# An antibody Fv against an Enterobacteriaceae fimbrial protein

Target fimbrial protein: MAREKSFIINLQDCGTDVSTVDVTFSGTPDGVQSEMLSIESGMDAASGLAIAILDDAKILIPLNQASKDYSLHSGKVPLTFYAQLRPVNSDVQSGKVNASATFVLHYD

Starting Fv, with heavy (HC) and light (LC) chains each numbered sequentially: VH: QVQLVQSGAEVKKPGASVKVSCKASGYNFLSYITQWVRQAPGQGLEWMGEIDPVIDETEYTENFKDRVTMTRDTSTSTVYMELSSLRSEDTAVYYCARTKLYYPPGYPYDVWGQGTLVTVSS VL: DIQMTQSPSSLSASVGDRVTITCGASENINNYLNWYQQKPGKAPKLLIYGASYLQDGVPSRFSGSGSGTDFTLTISSLQPEDFATYYCQNTYSNHDTFGQGTKVEIK

Structure prediction before any mutation:
């Protein structure tokens, strides 16, 4: 998919006493658009862009903030997310896109 | 002014290939996804695929994936769509458009090229 | 692919009429639904994006509503320049899909 890439966090063996989960994505924010993930700089790197992390409804999950609650059930629960490149200024340059983020799950 | 200007009409024989160009001006084309849509005479709009010009990635509809290739030239702000193994049913107007992703919602195609008529006849 | 079904396929109306066109999606597309107007020999023109937002420069007699699977385009008082073909478009899925079109003709 050219406009965005999907990825899945698979939850397994969820207990019967847990009903919801949310996720927080952590990483280096863009210097101007702090809700988005910074891409790595370098000679071959793209510039003028940042990565928006989107939920399954394609709504922005701000970096370092909790997502909406997801319903849990026993067995395998796949959580779908999207990564989308967005311009953050008018001076966009083509190149390689590398970034990293960590995630933390909060069960209730 | 923001515009997409396409190459001129083409007449091709069955089995040939056609390459249509779409030149962006008045905006940074690296900030938008470029779409290709065709319309056979008297028919509706048919999505063919898209290209992200930053990372040179494409997505094609199943009907075209074996025959279509989309490319771009960053130095000229131009996207190309090449359709091979042409048949008479490929006679259509071919449009390029740009997708507005990050704002507003709906990923609308807010700017369209003027269209390129490709006629496939023996 | 998500199938988009427009209704009606064509209609005849008089200037001043209220016109409604519906668009149904085979799956939930939230608000990722756009409406386009196309006149003969011209490229499509964006009217409504995200189900209900009016594109700049489009007259306020055009409005959109709906979410999920059922969407409506309304022209509150049809004008002579509104005789055209109208298309809905899904942009939620991996492959964008259009409805088959609705032709609005003069009565």

All structures and effects here are computed predictions, and no binding has been measured.

## The light chain at the target's Asp56–Lys58 loop

Applied to the starting design, LC N30Y is predicted to favor binding. LC Asn30, in CDR1, only grazes target Ala57. Tyrosine reaches farther, resting against target Asp56 and Ala57 and hydrogen-bonding to Asp56, while LC Tyr92 gains a hydrogen bond to target Tyr82. Fuller coverage of this loop probably explains the gain, and the variant becomes the current lead.

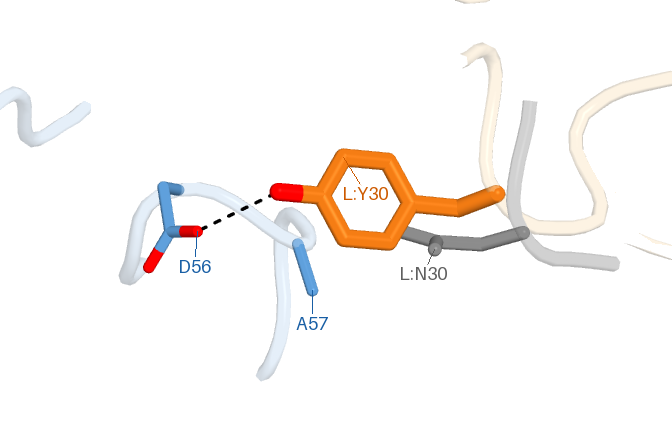
LC N30Y, with the old side chain in gray, the new one in orange, and target Asp56 and Ala57 in blue. These views use one predicted model apiece and draw its polar contacts as dashes; the text goes by what most predictions agree on, which may be fewer bonds.

If LC Y92F is made in CDR3, binding is expected to be comparable to the current lead's. Removing the hydroxyl costs the hydrogen bonds to target Tyr82 and the Asp56 backbone, but the packing and backbone hydrogen bond with target Lys58 survive. The hydroxyl seems dispensable, though the edit is not kept.

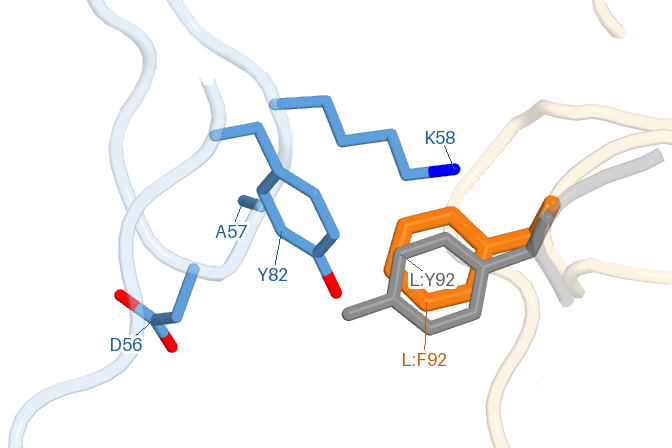
LC Y92F beside target Asp56, Ala57, Lys58 and Tyr82.

With LC Y92H installed, the Fv is modelled as an inferior binder. Histidine makes the same set of contacts as tyrosine, so these do not explain the drop. The position may prefer a larger, less polar ring.

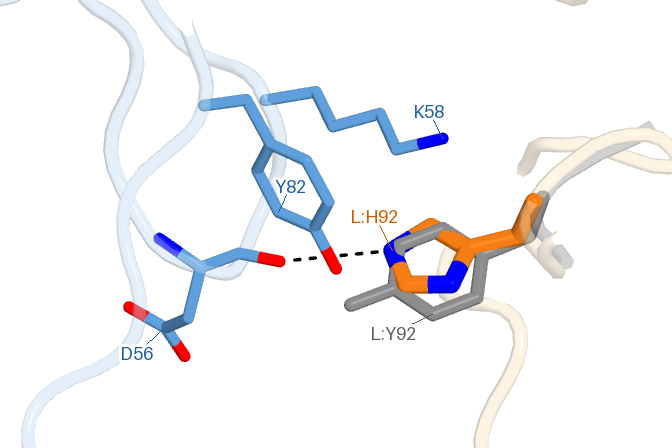
LC Y92H with target Asp56, Lys58 and Tyr82.

## HC CDR2 and the surrounding loops

The HC V54G variant's affinity is estimated to be far lower than the current lead's. HC Val54, in CDR2, sits against target Leu49 and shares a backbone hydrogen bond with target Gly95. With glycine, the Fv cannot be placed reliably on the target. Losing a hydrophobic contact and loosening the loop are both plausible causes.

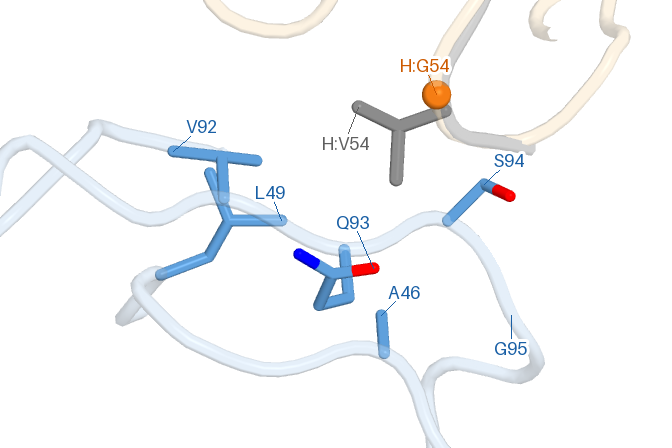
HC V54G, overlaid on the current lead's pose, near target Leu49, Val92 and Gly95.

Applied to the current lead, HC E59W + LC Y30W is computed to be roughly binding-neutral. HC Trp59 still lies against target Met1, and LC Trp30 against target Asp56 and Ala57, but each loses its predecessor's hydrogen bond. New packing around target Met1 and Ala2 may compensate. Neither edit is carried forward.

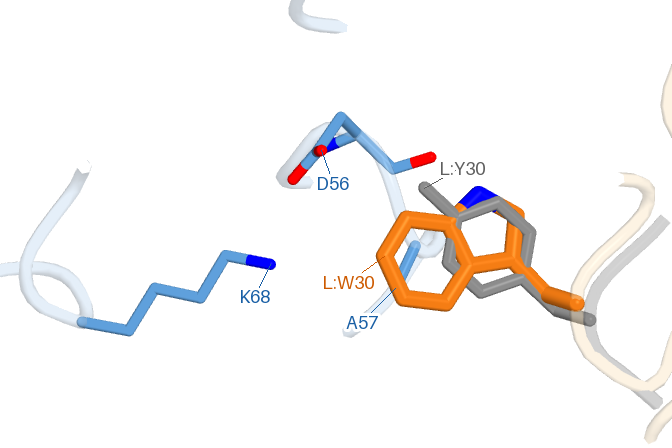
LC Y30W with target Asp56, Ala57 and Lys68.

If HC L30Y + HC I55V is made, predicted binding is poorer. HC Leu30, in CDR1, touches target Val92 and Gln93, whereas tyrosine finds no lasting contact. HC Ile55 covers target Leu85 and Val97, while the shorter valine hardly reaches Leu85. Either loss of packing could be responsible.

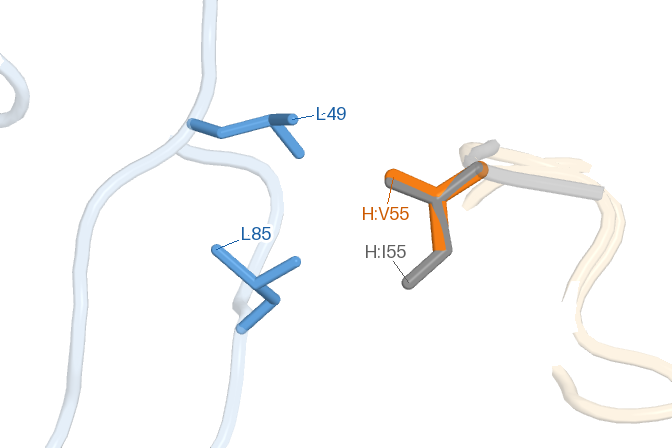
HC I55V near target Leu49 and Leu85, with the current lead overlaid on the variant's pose.

With HC Y102D installed in CDR3, the Fv is predicted to be a roughly equivalent binder. Tyrosine lies across target Arg86 and Pro87, and aspartate keeps only the Arg86 contact. A negative charge beside arginine may make up for the missing ring. The current lead retains tyrosine.

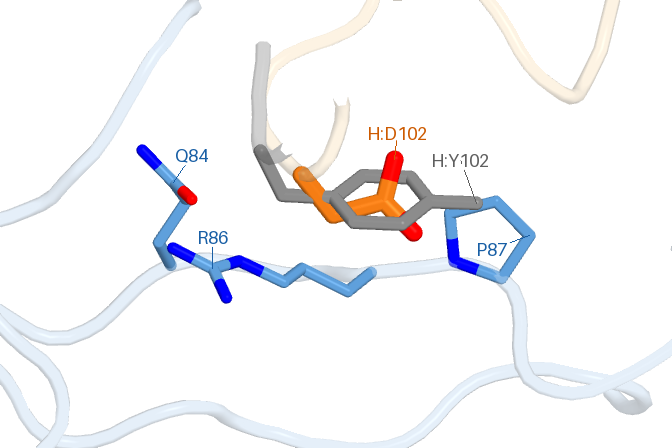
HC Y102D beside target Gln84, Arg86 and Pro87.

The HC E50D variant's estimated affinity is lower than the current lead's. HC Glu50, in CDR2, contacts target Ala2 and holds target Arg3 through a salt bridge and a hydrogen bond to its backbone. Aspartate has the same charge but is one methylene shorter, and only brushes both residues. Reach appears to matter here as well as charge.

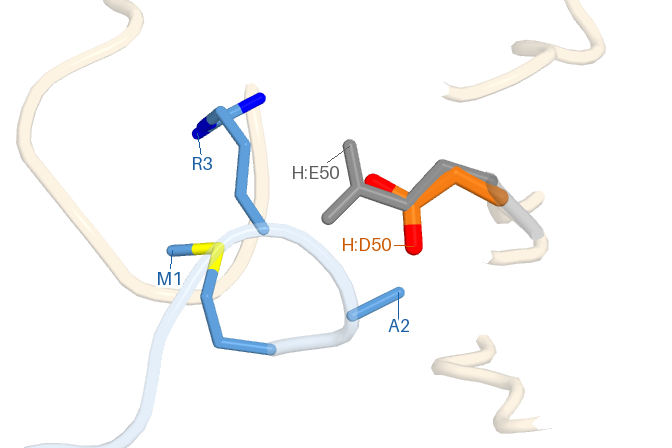
HC E50D with target Met1, Ala2 and Arg3.

## LC CDR1 and the two CDR3 loops

Applied to the current lead, LC Y30G is predicted to disfavor binding. Glycine has no side chain to lay against target Asp56 and Ala57. Nearby hydrogen bonds also disappear, from LC Tyr32 to the target Ala57 backbone and from LC Tyr92 to target Tyr82, suggesting that the ring helps seat its neighbors.

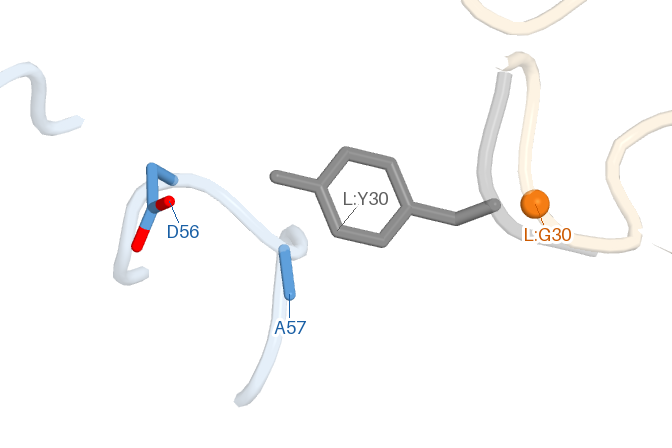
LC Y30G beside target Asp56 and Ala57.

If HC Y107W is made, binding is expected to be much poorer. HC Tyr107, in CDR3, rests against target Arg3 and Lys58 and hydrogen-bonds to target Glu4 and Gln84. Tryptophan touches Arg3 and Gln84 but forms neither bond, and HC CDR1 loses contacts with target Pro87 and Gln93. The bulkier ring, lacking a hydroxyl, probably fits this polar site badly and shifts the heavy chain.

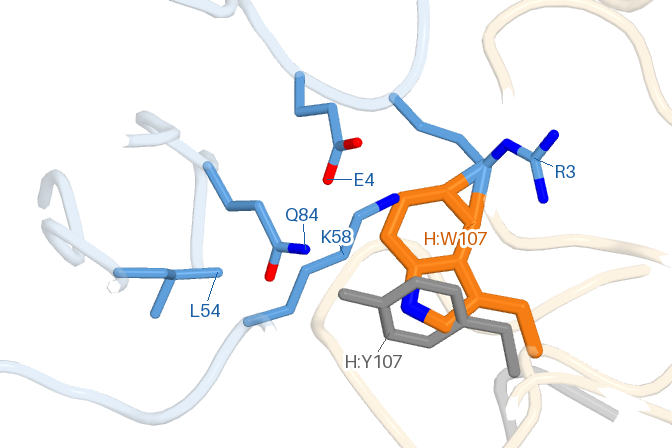
HC Y107W among target Arg3, Glu4, Lys58 and Gln84.

With HC L101R + HC Y102R installed, the Fv is modelled as a far inferior binder. In the current lead, these CDR3 residues contact target Arg3, Arg86 and Pro87. The variant yields no dependable binding geometry. Repulsion from the target's arginines is a likely cause, though the two edits cannot be judged separately.

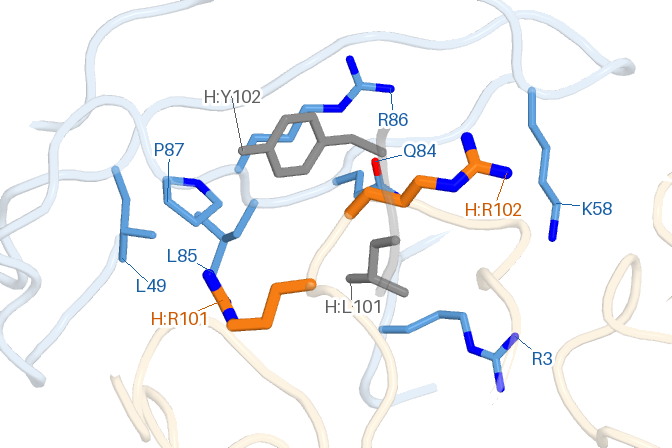
HC L101R + HC Y102R, overlaid on the current lead's pose, near target Arg3, Arg86 and Pro87.

The affinity of LC Y30T + LC Y92T is estimated to fall far below the current lead's. LC Thr30 makes no persistent contact, and LC Thr92 keeps only the backbone hydrogen bond to target Lys58. Some HC contacts with target Met1 and Arg3 vanish too. Two small side chains apparently cannot cover the surface that the rings did.

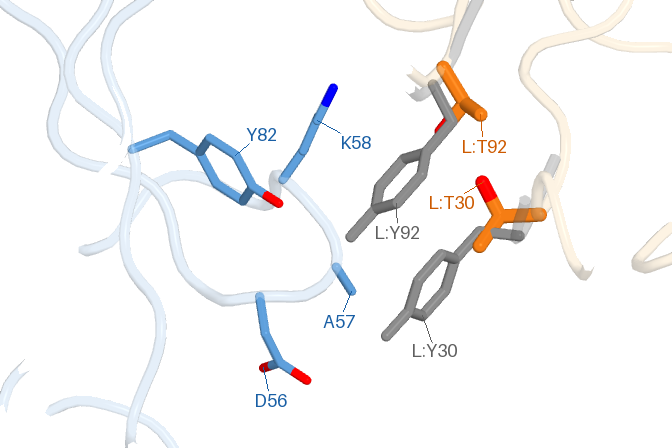
LC Y30T + LC Y92T with target Asp56, Ala57, Lys58 and Tyr82.

## The target's N-terminus and the surface around Pro87

Applied to the current lead, HC D52V + LC Y92F is predicted to favor binding. HC Asp52, in CDR2, only skims target Ala2 and Leu85, whereas valine settles against target Ala2 and Arg3. LC Phe92 keeps its hold on target Lys58. HC CDR3 also adjusts: Leu101 trades target Arg3 for Pro87, and Tyr102 gains a hydrogen bond to target Arg86. Since LC Y92F alone is about neutral, nonpolar packing by the valine is the likelier source of the gain, although the edits may cooperate. Both enter the current lead.

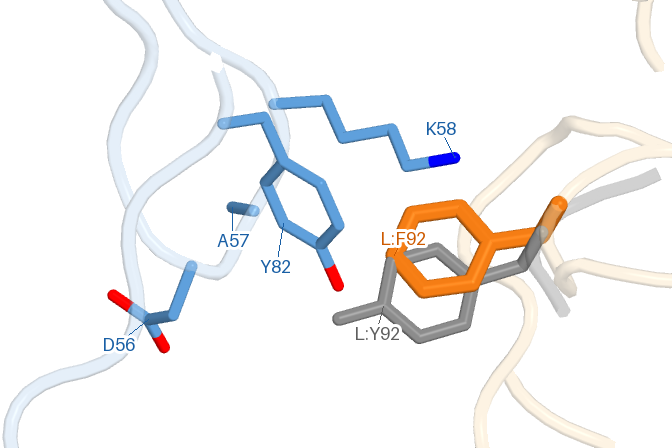
LC Y92F near target Asp56, Ala57, Lys58 and Tyr82.

If HC S31L is made, binding is expected to be better than the current lead's. HC Ser31, in CDR1, has only a glancing contact with target Val92. Leucine spans target Pro87 and Val92, and covering this nonpolar patch seems to outweigh a lost salt bridge between HC Glu57 and target Lys5. The variant becomes the current lead.

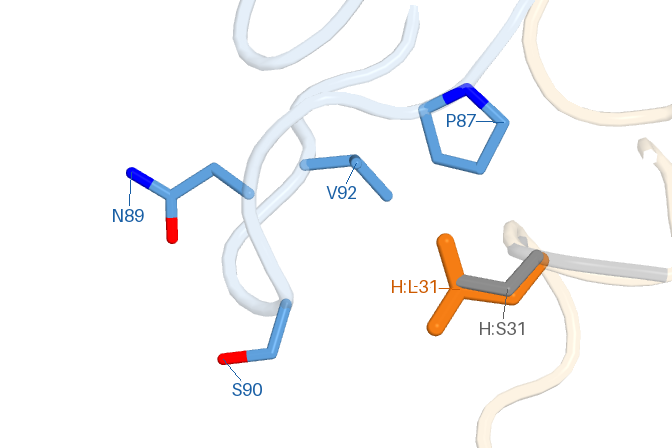
HC S31L beside target Pro87, Asn89, Ser90 and Val92.

With HC V52A + HC I55T installed, the Fv is computed to be an inferior binder. HC Ala52 retains target Ala2 but loses Arg3, and HC Thr55 scarcely reaches target Leu85 and Val97. Both edits remove hydrophobic bulk, and either could account for the decline. Neither is kept.

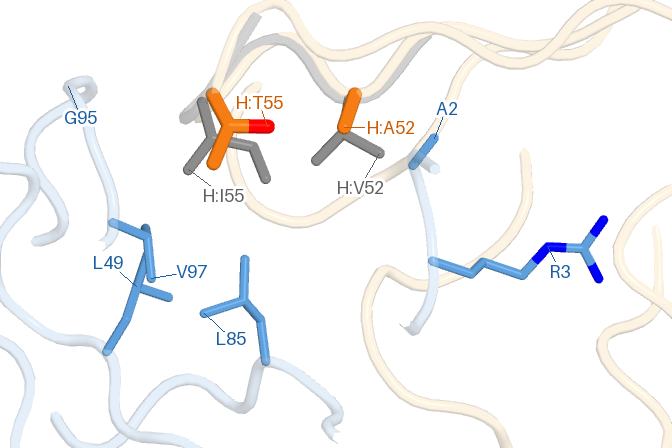
HC V52A + HC I55T with target Ala2, Arg3, Leu85 and Val97.

## The interface as a whole

The best design carries HC S31L + HC D52V + LC N30Y + LC Y92F. It is predicted to bind far better than the starting Fv, and its interface is modelled with confidence.

Its sequence: VH: QVQLVQSGAEVKKPGASVKVSCKASGYNFLLYITQWVRQAPGQGLEWMGEIVPVIDETEYTENFKDRVTMTRDTSTSTVYMELSSLRSEDTAVYYCARTKLYYPPGYPYDVWGQGTLVTVSS VL: DIQMTQSPSSLSASVGDRVTITCGASENIYNYLNWYQQKPGKAPKLLIYGASYLQDGVPSRFSGSGSGTDFTLTISSLQPEDFATYYCQNTFSNHDTFGQGTKVEIK

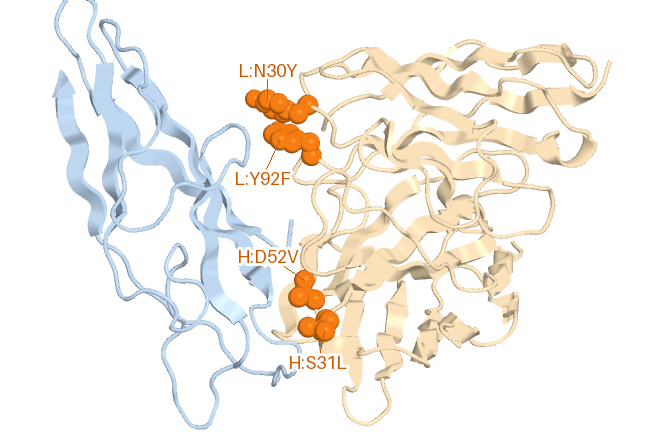
The final complex, with the target in pale blue, the Fv in pale orange, and side chains changed from the start as orange spheres.

The predictions favor aliphatic side chains along the heavy chain's contact surface. HC Leu30 and Leu31 cover the target's Pro87 and Val92 patch, HC Val52 meets target Ala2 and Arg3, and HC Val54 and Ile55 cover target Leu49, Leu85 and Val97. Around target Arg3, they favor the longer acid, glutamate, at HC 50 and tyrosine at HC 107. The target's Asp56–Lys58 loop is best served by aromatic rings: tyrosine at LC 30, and phenylalanine or tyrosine at LC 92. HC 102, beside target Arg86, accepts tyrosine or aspartate.

The predictions argue against glycine at HC 54 or LC 30, histidine at LC 92, aspartate at HC 50 and tryptophan at HC 107. On the evidence of paired edits only, they also disfavor arginines at HC 101 and 102, threonines at LC 30 and 92, and combinations that shorten HC Ile55.